# Shaping a minibinder against a bacterial ThiS family protein

A loop phenylalanine is the only aromatic residue in the binding site on this target, a bacterial ThiS family protein. The site also includes several isoleucines, an acidic loop and a glycine-rich tail.

Target sequence: MKIILELFGASRDFSDKNILEFNLKSQITIKDFKGVLLNFIDETFNGNENFKKIINSSAFCSEDNEIISDNYKITKDQKIGIIPPIGGG

Starting minibinder, 66 residues: DYGKSKDDLVKLASNFLKFVESEHGPMEELERAFQKFLRDIERFPNEPGRVFDNFIADLKRVWRAQ

Modelled complex:
Amino acid sequence: MKIILELFGASRDFSDKNILEFNLKSQITIKDFKGVLLNFIDETFNGNENFKKIINSSAFCSEDNEIISDNYKITKDQKIGIIPPIGGG
Amino acid sequence: DYGKSKDDLVKLASNFLKFVESEHGPMEELERAFQKFLRDIERFPNEPGRVFDNFIADLKRVWRAQ
């Protein structure tokens, strides 16, 4: 299952392109997909803590442009957007 | 084909504003940032992703000013 992650705002630092591509073995939730992204940060950015904070606090959106929750199930090839938080903490 | 179109980003910005306002309450400054986004997305049709990123940054700036 192929997921295209579209990068917005500060998350654009995750790639030189506007997107990242992930191949998933099974259907997973957004909560589990965040785990996949954290592993990507570990592998590609040496576990950059600021990038991990971005992932953990971002909103996600469907390809229909609706904001989706951690319980949203990714069941097919699709585009998911990541929108970094506006709150500074 | 991997990026969102102008129309997609307008819908996303509207939904994201509603999401932000549901968490923090409506604010005139947030609505003003959205109106600026609507103008900018028409002025810079070749860079809609950048316009959307600026909208996110504007919302963040409004929030920090509280």
């Amino acid at each position: 299952m192929k997921i295209i992650l579209e990068l917005f705002g500060a998350s654009r630092d995750f790639s030189d392109k506007n997107i990242l591509e992930f191949n998933l073995k099974s259907q997973i939730t957004i909560k589990d997909f965040k785990g996949v992204l954290l592993n990507f940060i570990d592998e590609t950015f040496n576990g950059n803590e600021n990038f991990k904070k971005i992932i953990n606090s971002s909103a996600f959106c469907s390809e229909d442009n609706e904001i989706i929750s951690d319980n949203y199930k990714i069941t097919k090839d699709q585009k998911i957007g990541i929108i970094p938080p506006i709150g500074g903490g | 084909d991997y990026g969102k179109s102008k129309d997609d980003l307008v819908k996303l910005a509207s939904n994201f504003l509603k999401f932000v306002e549901s968490e923090h309450g409506p604010m005139e400054e947030l609505e003003r940032a959205f109106q600026k986004f609507l103008r900018d997305i028409e002025r810079f049709p070749n860079e809609p992703g950048r316009v959307f990123d600026n909208f996110i940054a504007d919302l963040k700036r409004v929030w920090r000013a509280q």

The binder meets the target with its N-terminal loop and helices 1 and 3. Each variant mutates the current lead, initially the starting design, and is compared with it. All structures and binding effects here come from computation rather than measurement.

1. L12T/N15S appears to impair predicted binding severely. In the current lead, both residues sit on helix 1, where L12 rests against target F8, C61, N65 and I83, and N15 hydrogen-bonds to the backbone of target N65. The variant has no reliable bound model, but its shorter, polar side chains plausibly fall short of both sets of contacts.

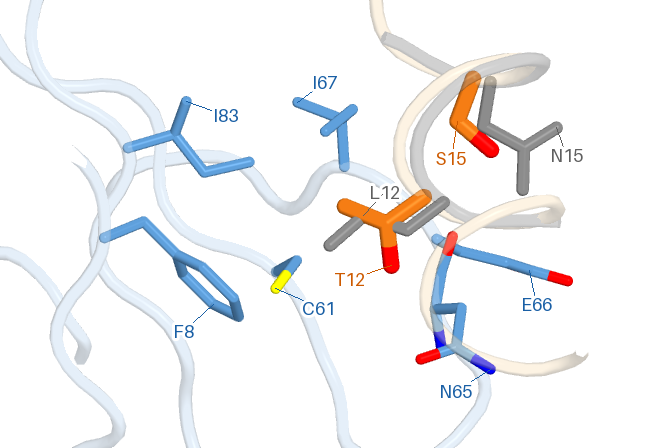
L12T/N15S overlaid on the earlier pose near target F8, N65 and I83, with old side chains gray, new ones orange and target residues blue. Dashes in these pictures mark polar contacts in a single prediction; only those that persist from model to model count as bonds in the text.

2. With L12I/F52M in place, the binder is predicted to underperform the current lead by far. Binder L12 and F52, the latter on helix 3, both touch target F8. The replacements are still hydrophobic, yet no convincing complex emerges, suggesting that shape matters at one or both positions.

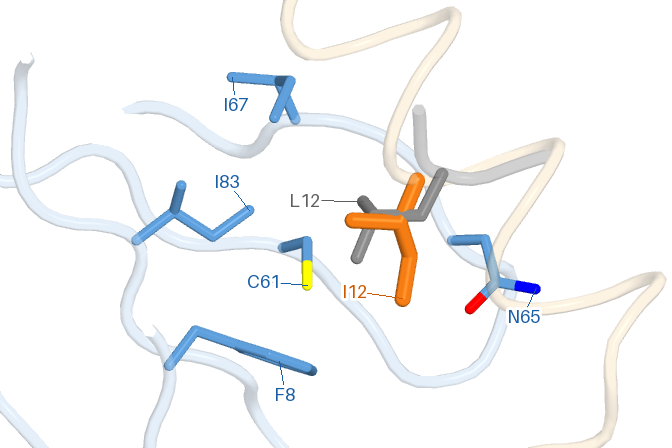
L12I beside target F8, C61 and I83.

3. Where G3R/N15I is made, computed affinity drops steeply. Binder G3, in the loop, only grazes target E6 and K79. The variant's placement is uncertain, but arginine may crowd that spot, and isoleucine has no side-chain amide to bond with the backbone of target N65.

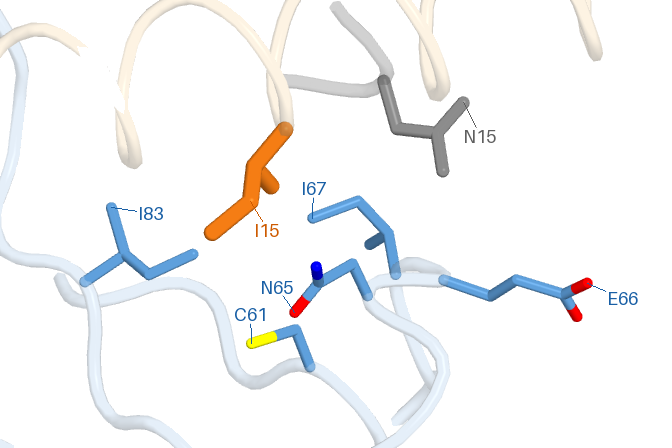
N15I near target N65, E66 and I67.

4. For K11R/N15K, predicted binding goes down sharply. Binder K11 and N15, a helical turn apart, hydrogen-bond to the backbone of target D64 and N65, respectively. Added positive charge might seem to suit this acidic loop, but no dependable pose results, so hydrogen-bond geometry may matter more.

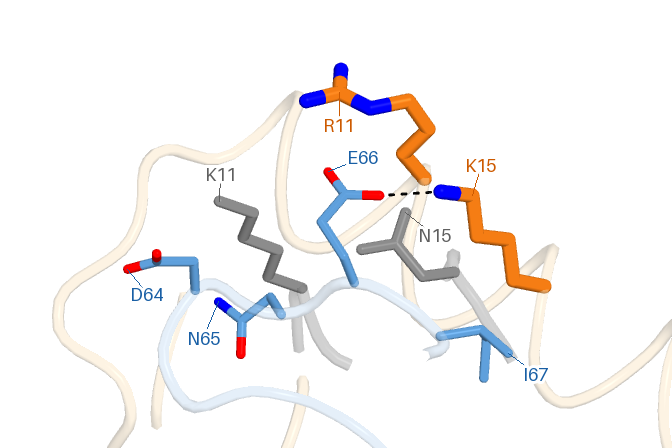
K11R/N15K beside target D64, N65 and E66.

5. K4L/G49L is predicted to disfavor complex formation strongly. Binder K4 lies against target E6 and F8 and hydrogen-bonds to N65, while G49 on helix 3 scarcely reaches target R12. The new contacts are unresolved. Leucine removes the polar tip at position 4 and may be too bulky at 49.

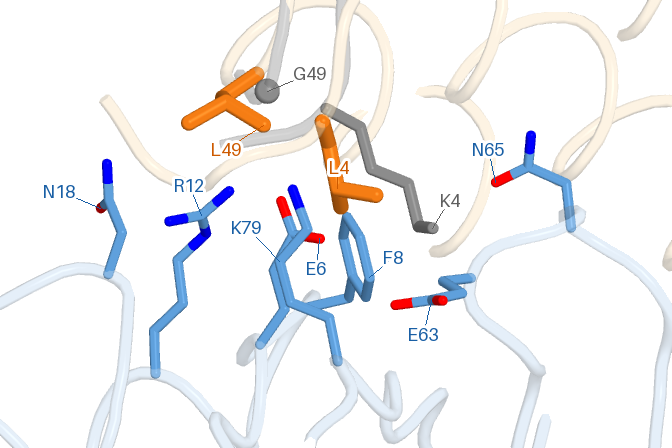
K4L/G49L overlaid on the earlier pose near target E6, F8, R12 and N65.

6. Once Y2V/I56D is introduced, binding is expected to decrease greatly. Binder Y2 covers the target's strand residues I4 and I19, and I56 on helix 3 meets target I83. The variant cannot be placed with confidence. Burying aspartate against isoleucine would probably be costly, and valine offers less surface than tyrosine.

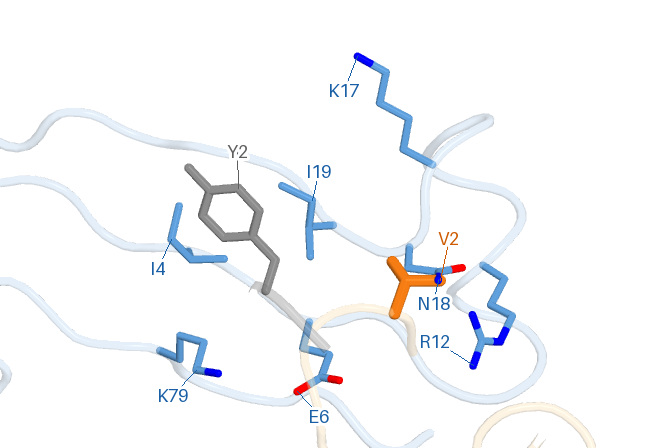
Y2V overlaid on the earlier pose near target I4, I19 and K79.

7. K4A/F52Q appears to weaken modelled binding drastically. Both original side chains contact target F8. There is no trustworthy structure to inspect, but shortening one and making the other polar would plausibly leave that ring poorly covered.

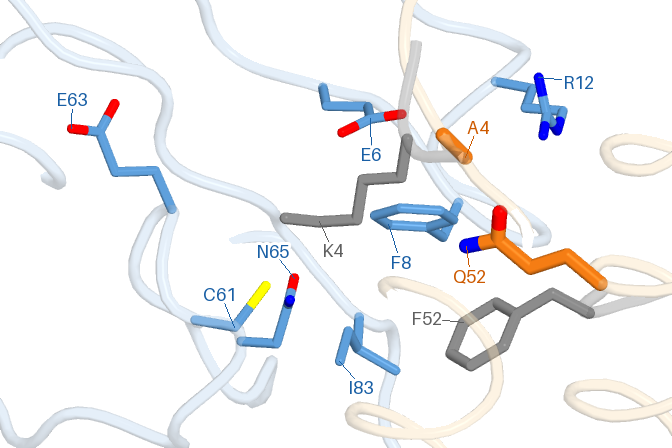
K4A/F52Q overlaid on the earlier pose near target E6, F8 and N65.

8. With V20L/F52Y in place, the binder is predicted to fall far behind the current lead. V20 on helix 1 touches target I86, and binder F52 touches target F8. Adding just a carbon and a hydroxyl leaves the binding mode undefined, which hints that at least one contact has little room to spare.

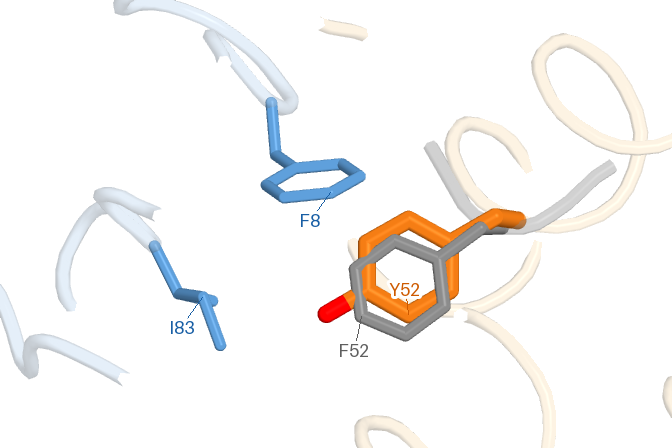
F52Y overlaid on the earlier pose beside target F8 and I83.

9. Where D8K/K11E is made, predicted affinity falls markedly. On helix 1, D8 hydrogen-bonds to target N65, and K11 to the backbone of target D64. The swap preserves net charge but gives no reliable pose. Glutamate cannot replace lysine as a hydrogen-bond donor and may be repelled by the acidic loop.

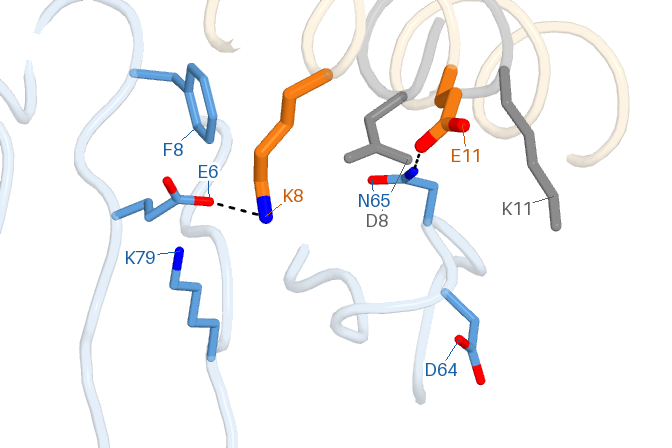
D8K/K11E near target D64 and N65.

10. For L12E/I56A, computed binding goes far down. Both original residues touch target I83. Although the new arrangement is uncertain, a charge at position 12 and a cavity at 56 would each be likely to disrupt this hydrophobic cluster. The starting design remains the current lead.

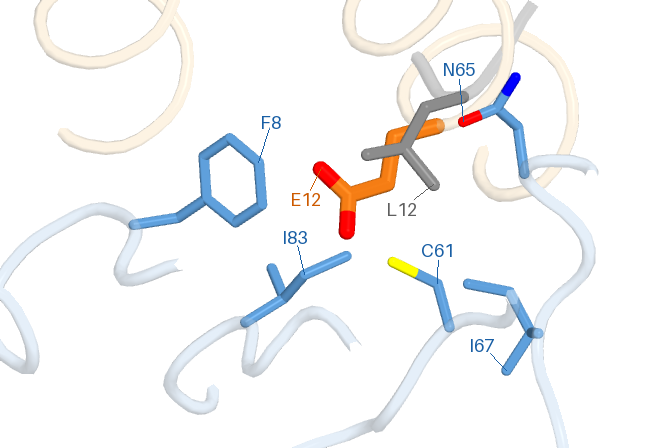
L12E overlaid on the earlier pose near target F8, C61 and I83.

11. K60D/W63L is predicted to favor complex formation. Near the end of helix 3, D60 keeps lysine's contact with target I86 and adds a hydrogen bond to the backbone of target G87. Binder L63 touches target I86 and G87, as tryptophan does. A carboxylate suits the exposed backbone amides of a glycine-rich tail, which may explain the gain, though neither mutation is tested alone. This variant becomes the current lead.

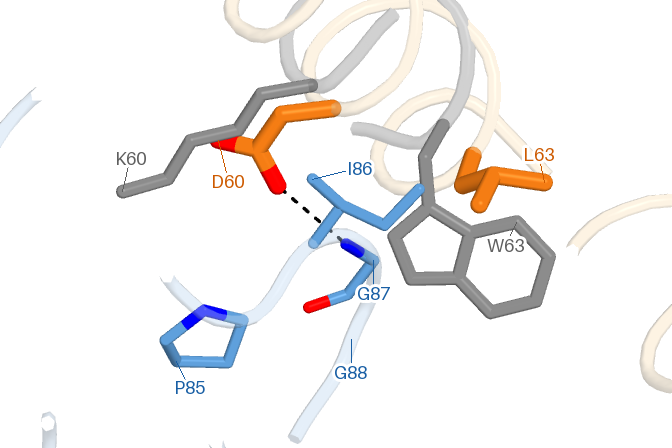
K60D/W63L beside target I86, G87 and G88.

12. Once K4G/N15V is introduced, binding is expected to decrease steeply. In the current lead, K4 forms a salt bridge with target E6, and both K4 and N15 hydrogen-bond to target N65. Neither replacement has a polar side chain, which may be why no credible complex is found.

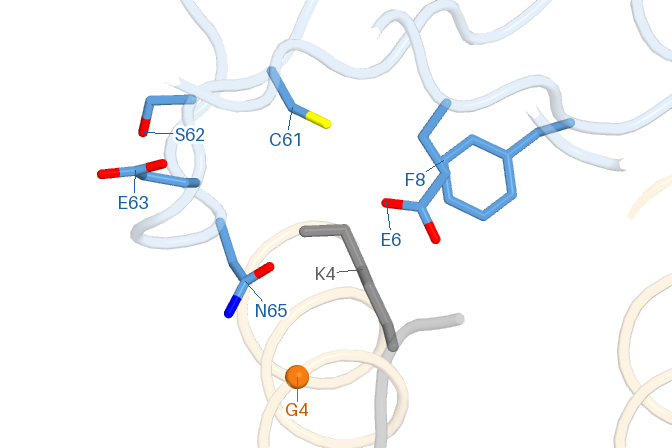
K4G overlaid on the earlier pose near target E6, F8 and N65.

13. N15H/D60W appears to impair predicted binding greatly. Binder H15 retains the hydrogen bond to target N65, but W60 abandons target I86 and G87 for P85. Elsewhere, binder K11, L59 and L63 lose their contacts with target D64, I86 and G87, respectively. The large indole may displace the tail, although histidine could share the responsibility.

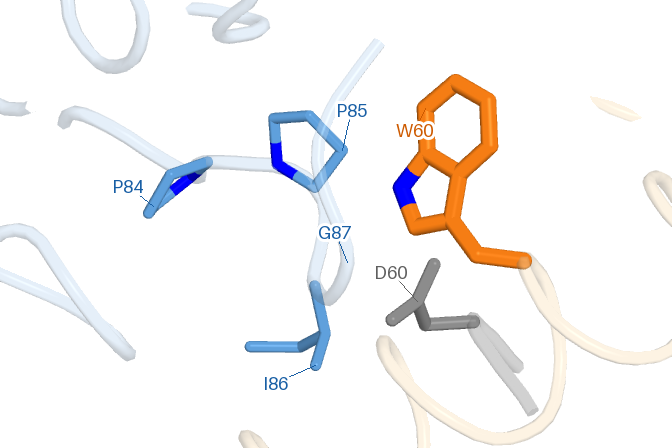
D60W beside target P85, I86 and G87.

14. With N15Y/L63K in place, the binder is computed to underperform the current lead by a wide margin. No clear pose emerges. Tyrosine may be too large to reproduce asparagine's bond to target N65, while lysine puts a charge where leucine lies against target I86 and G87.

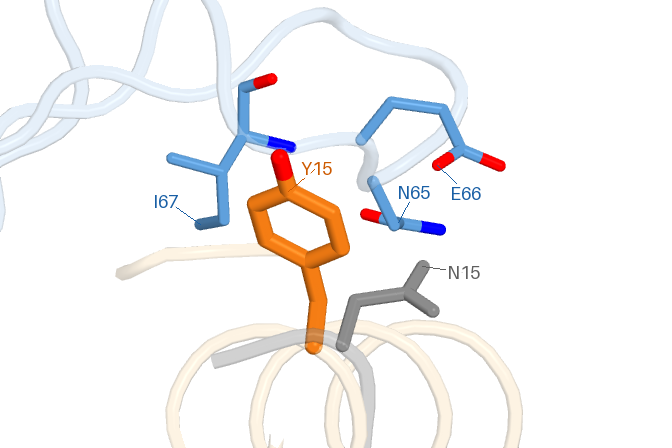
N15Y overlaid on the earlier pose near target N65, E66 and I67.

15. Where Y2P/D8E is made, predicted affinity climbs. Binder P2 gives up tyrosine's contact with target I19 and only brushes target K79. Binder E8 loses aspartate's hydrogen bond to target N65 and hardly meets that residue. These contacts do not explain the gain. Both mutations pass into the current lead.

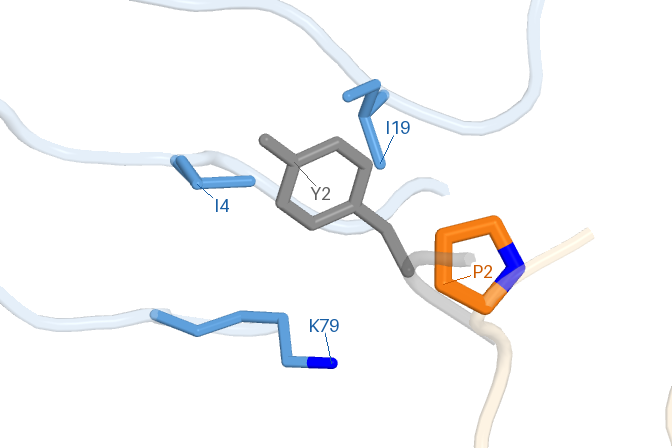
Y2P near target I4, I19 and K79.

16. For F19H/D60F, modelled binding goes down. On helix 1, H19 preserves the contact with target I67. Binder F60 trades target I86 and G87 for P85, and binder F16, L59 and L63 all lose target I86, although binder F52 gains target I83. The resemblance to D60W suggests that an aromatic ring here unsettles the tail. The current lead is retained.

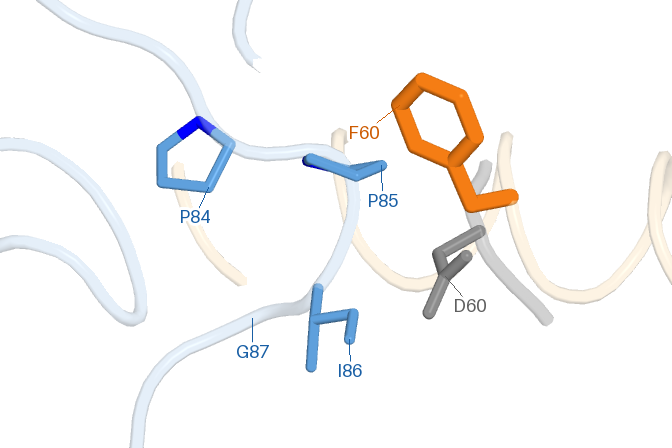
D60F beside target P85, I86 and G87.

17. P2Y/L9I is predicted to favor complex formation. The restored Y2 replaces proline's glancing contact with packing against target I4 and I19 and a backbone hydrogen bond to target K79. On helix 1, I9 settles against target F8, which L9 only skims in the current lead, and binder F52 gains target I83. The fuller packing plausibly outweighs a new approach between the like charges of binder K4 and target K79. Both mutations are kept.

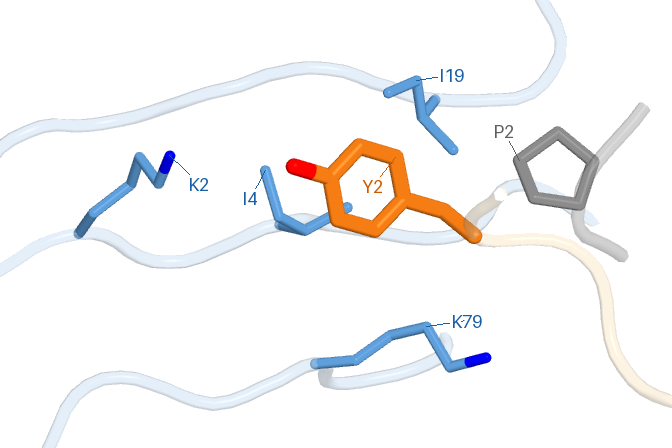
P2Y near target I4, I19 and K79.

Variant 17 is the best design overall and is predicted to bind far better than the start. Because position 2 returns to tyrosine, its net mutations are D8E/L9I/K60D/W63L.

Final sequence: DYGKSKDEIVKLASNFLKFVESEHGPMEELERAFQKFLRDIERFPNEPGRVFDNFIADLDRVLRAQ

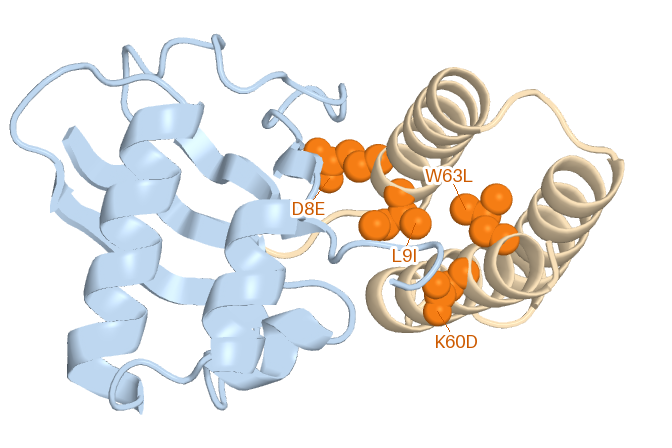
The whole final complex, with the target pale blue, the binder pale orange and the side chains that differ from the start as orange spheres.

The predictions favor a closely fitted hydrophobic center. Binder I9, L12 and F52 cover target F8, while binder L12, F16, F52 and I56 meet target I83. Aromatic residues extend this surface, with binder F16 and F19 on target I67 and binder Y2 on target I4 and I19. Beside it, the favored polar groups are binder K4, paired with target E6, and binder K11 and N15, bonded to the backbone of the acidic loop.

At the target's tail, the predictions favor aliphatic side chains at binder positions 20, 59 and 63 around target I86, together with a short hydrogen-bond acceptor at 60. In the final model, binder D60 bonds to the backbone of target G87 and G88, and binder R64 lies against both.

Since the mutations come in pairs, advice on any single position is an inference. The predictions argue against reshaping binder L12 or F52, even conservatively, against placing a charge at 12 or 56, against replacing K4, K11 or N15, and against a bulky aromatic side chain at 60.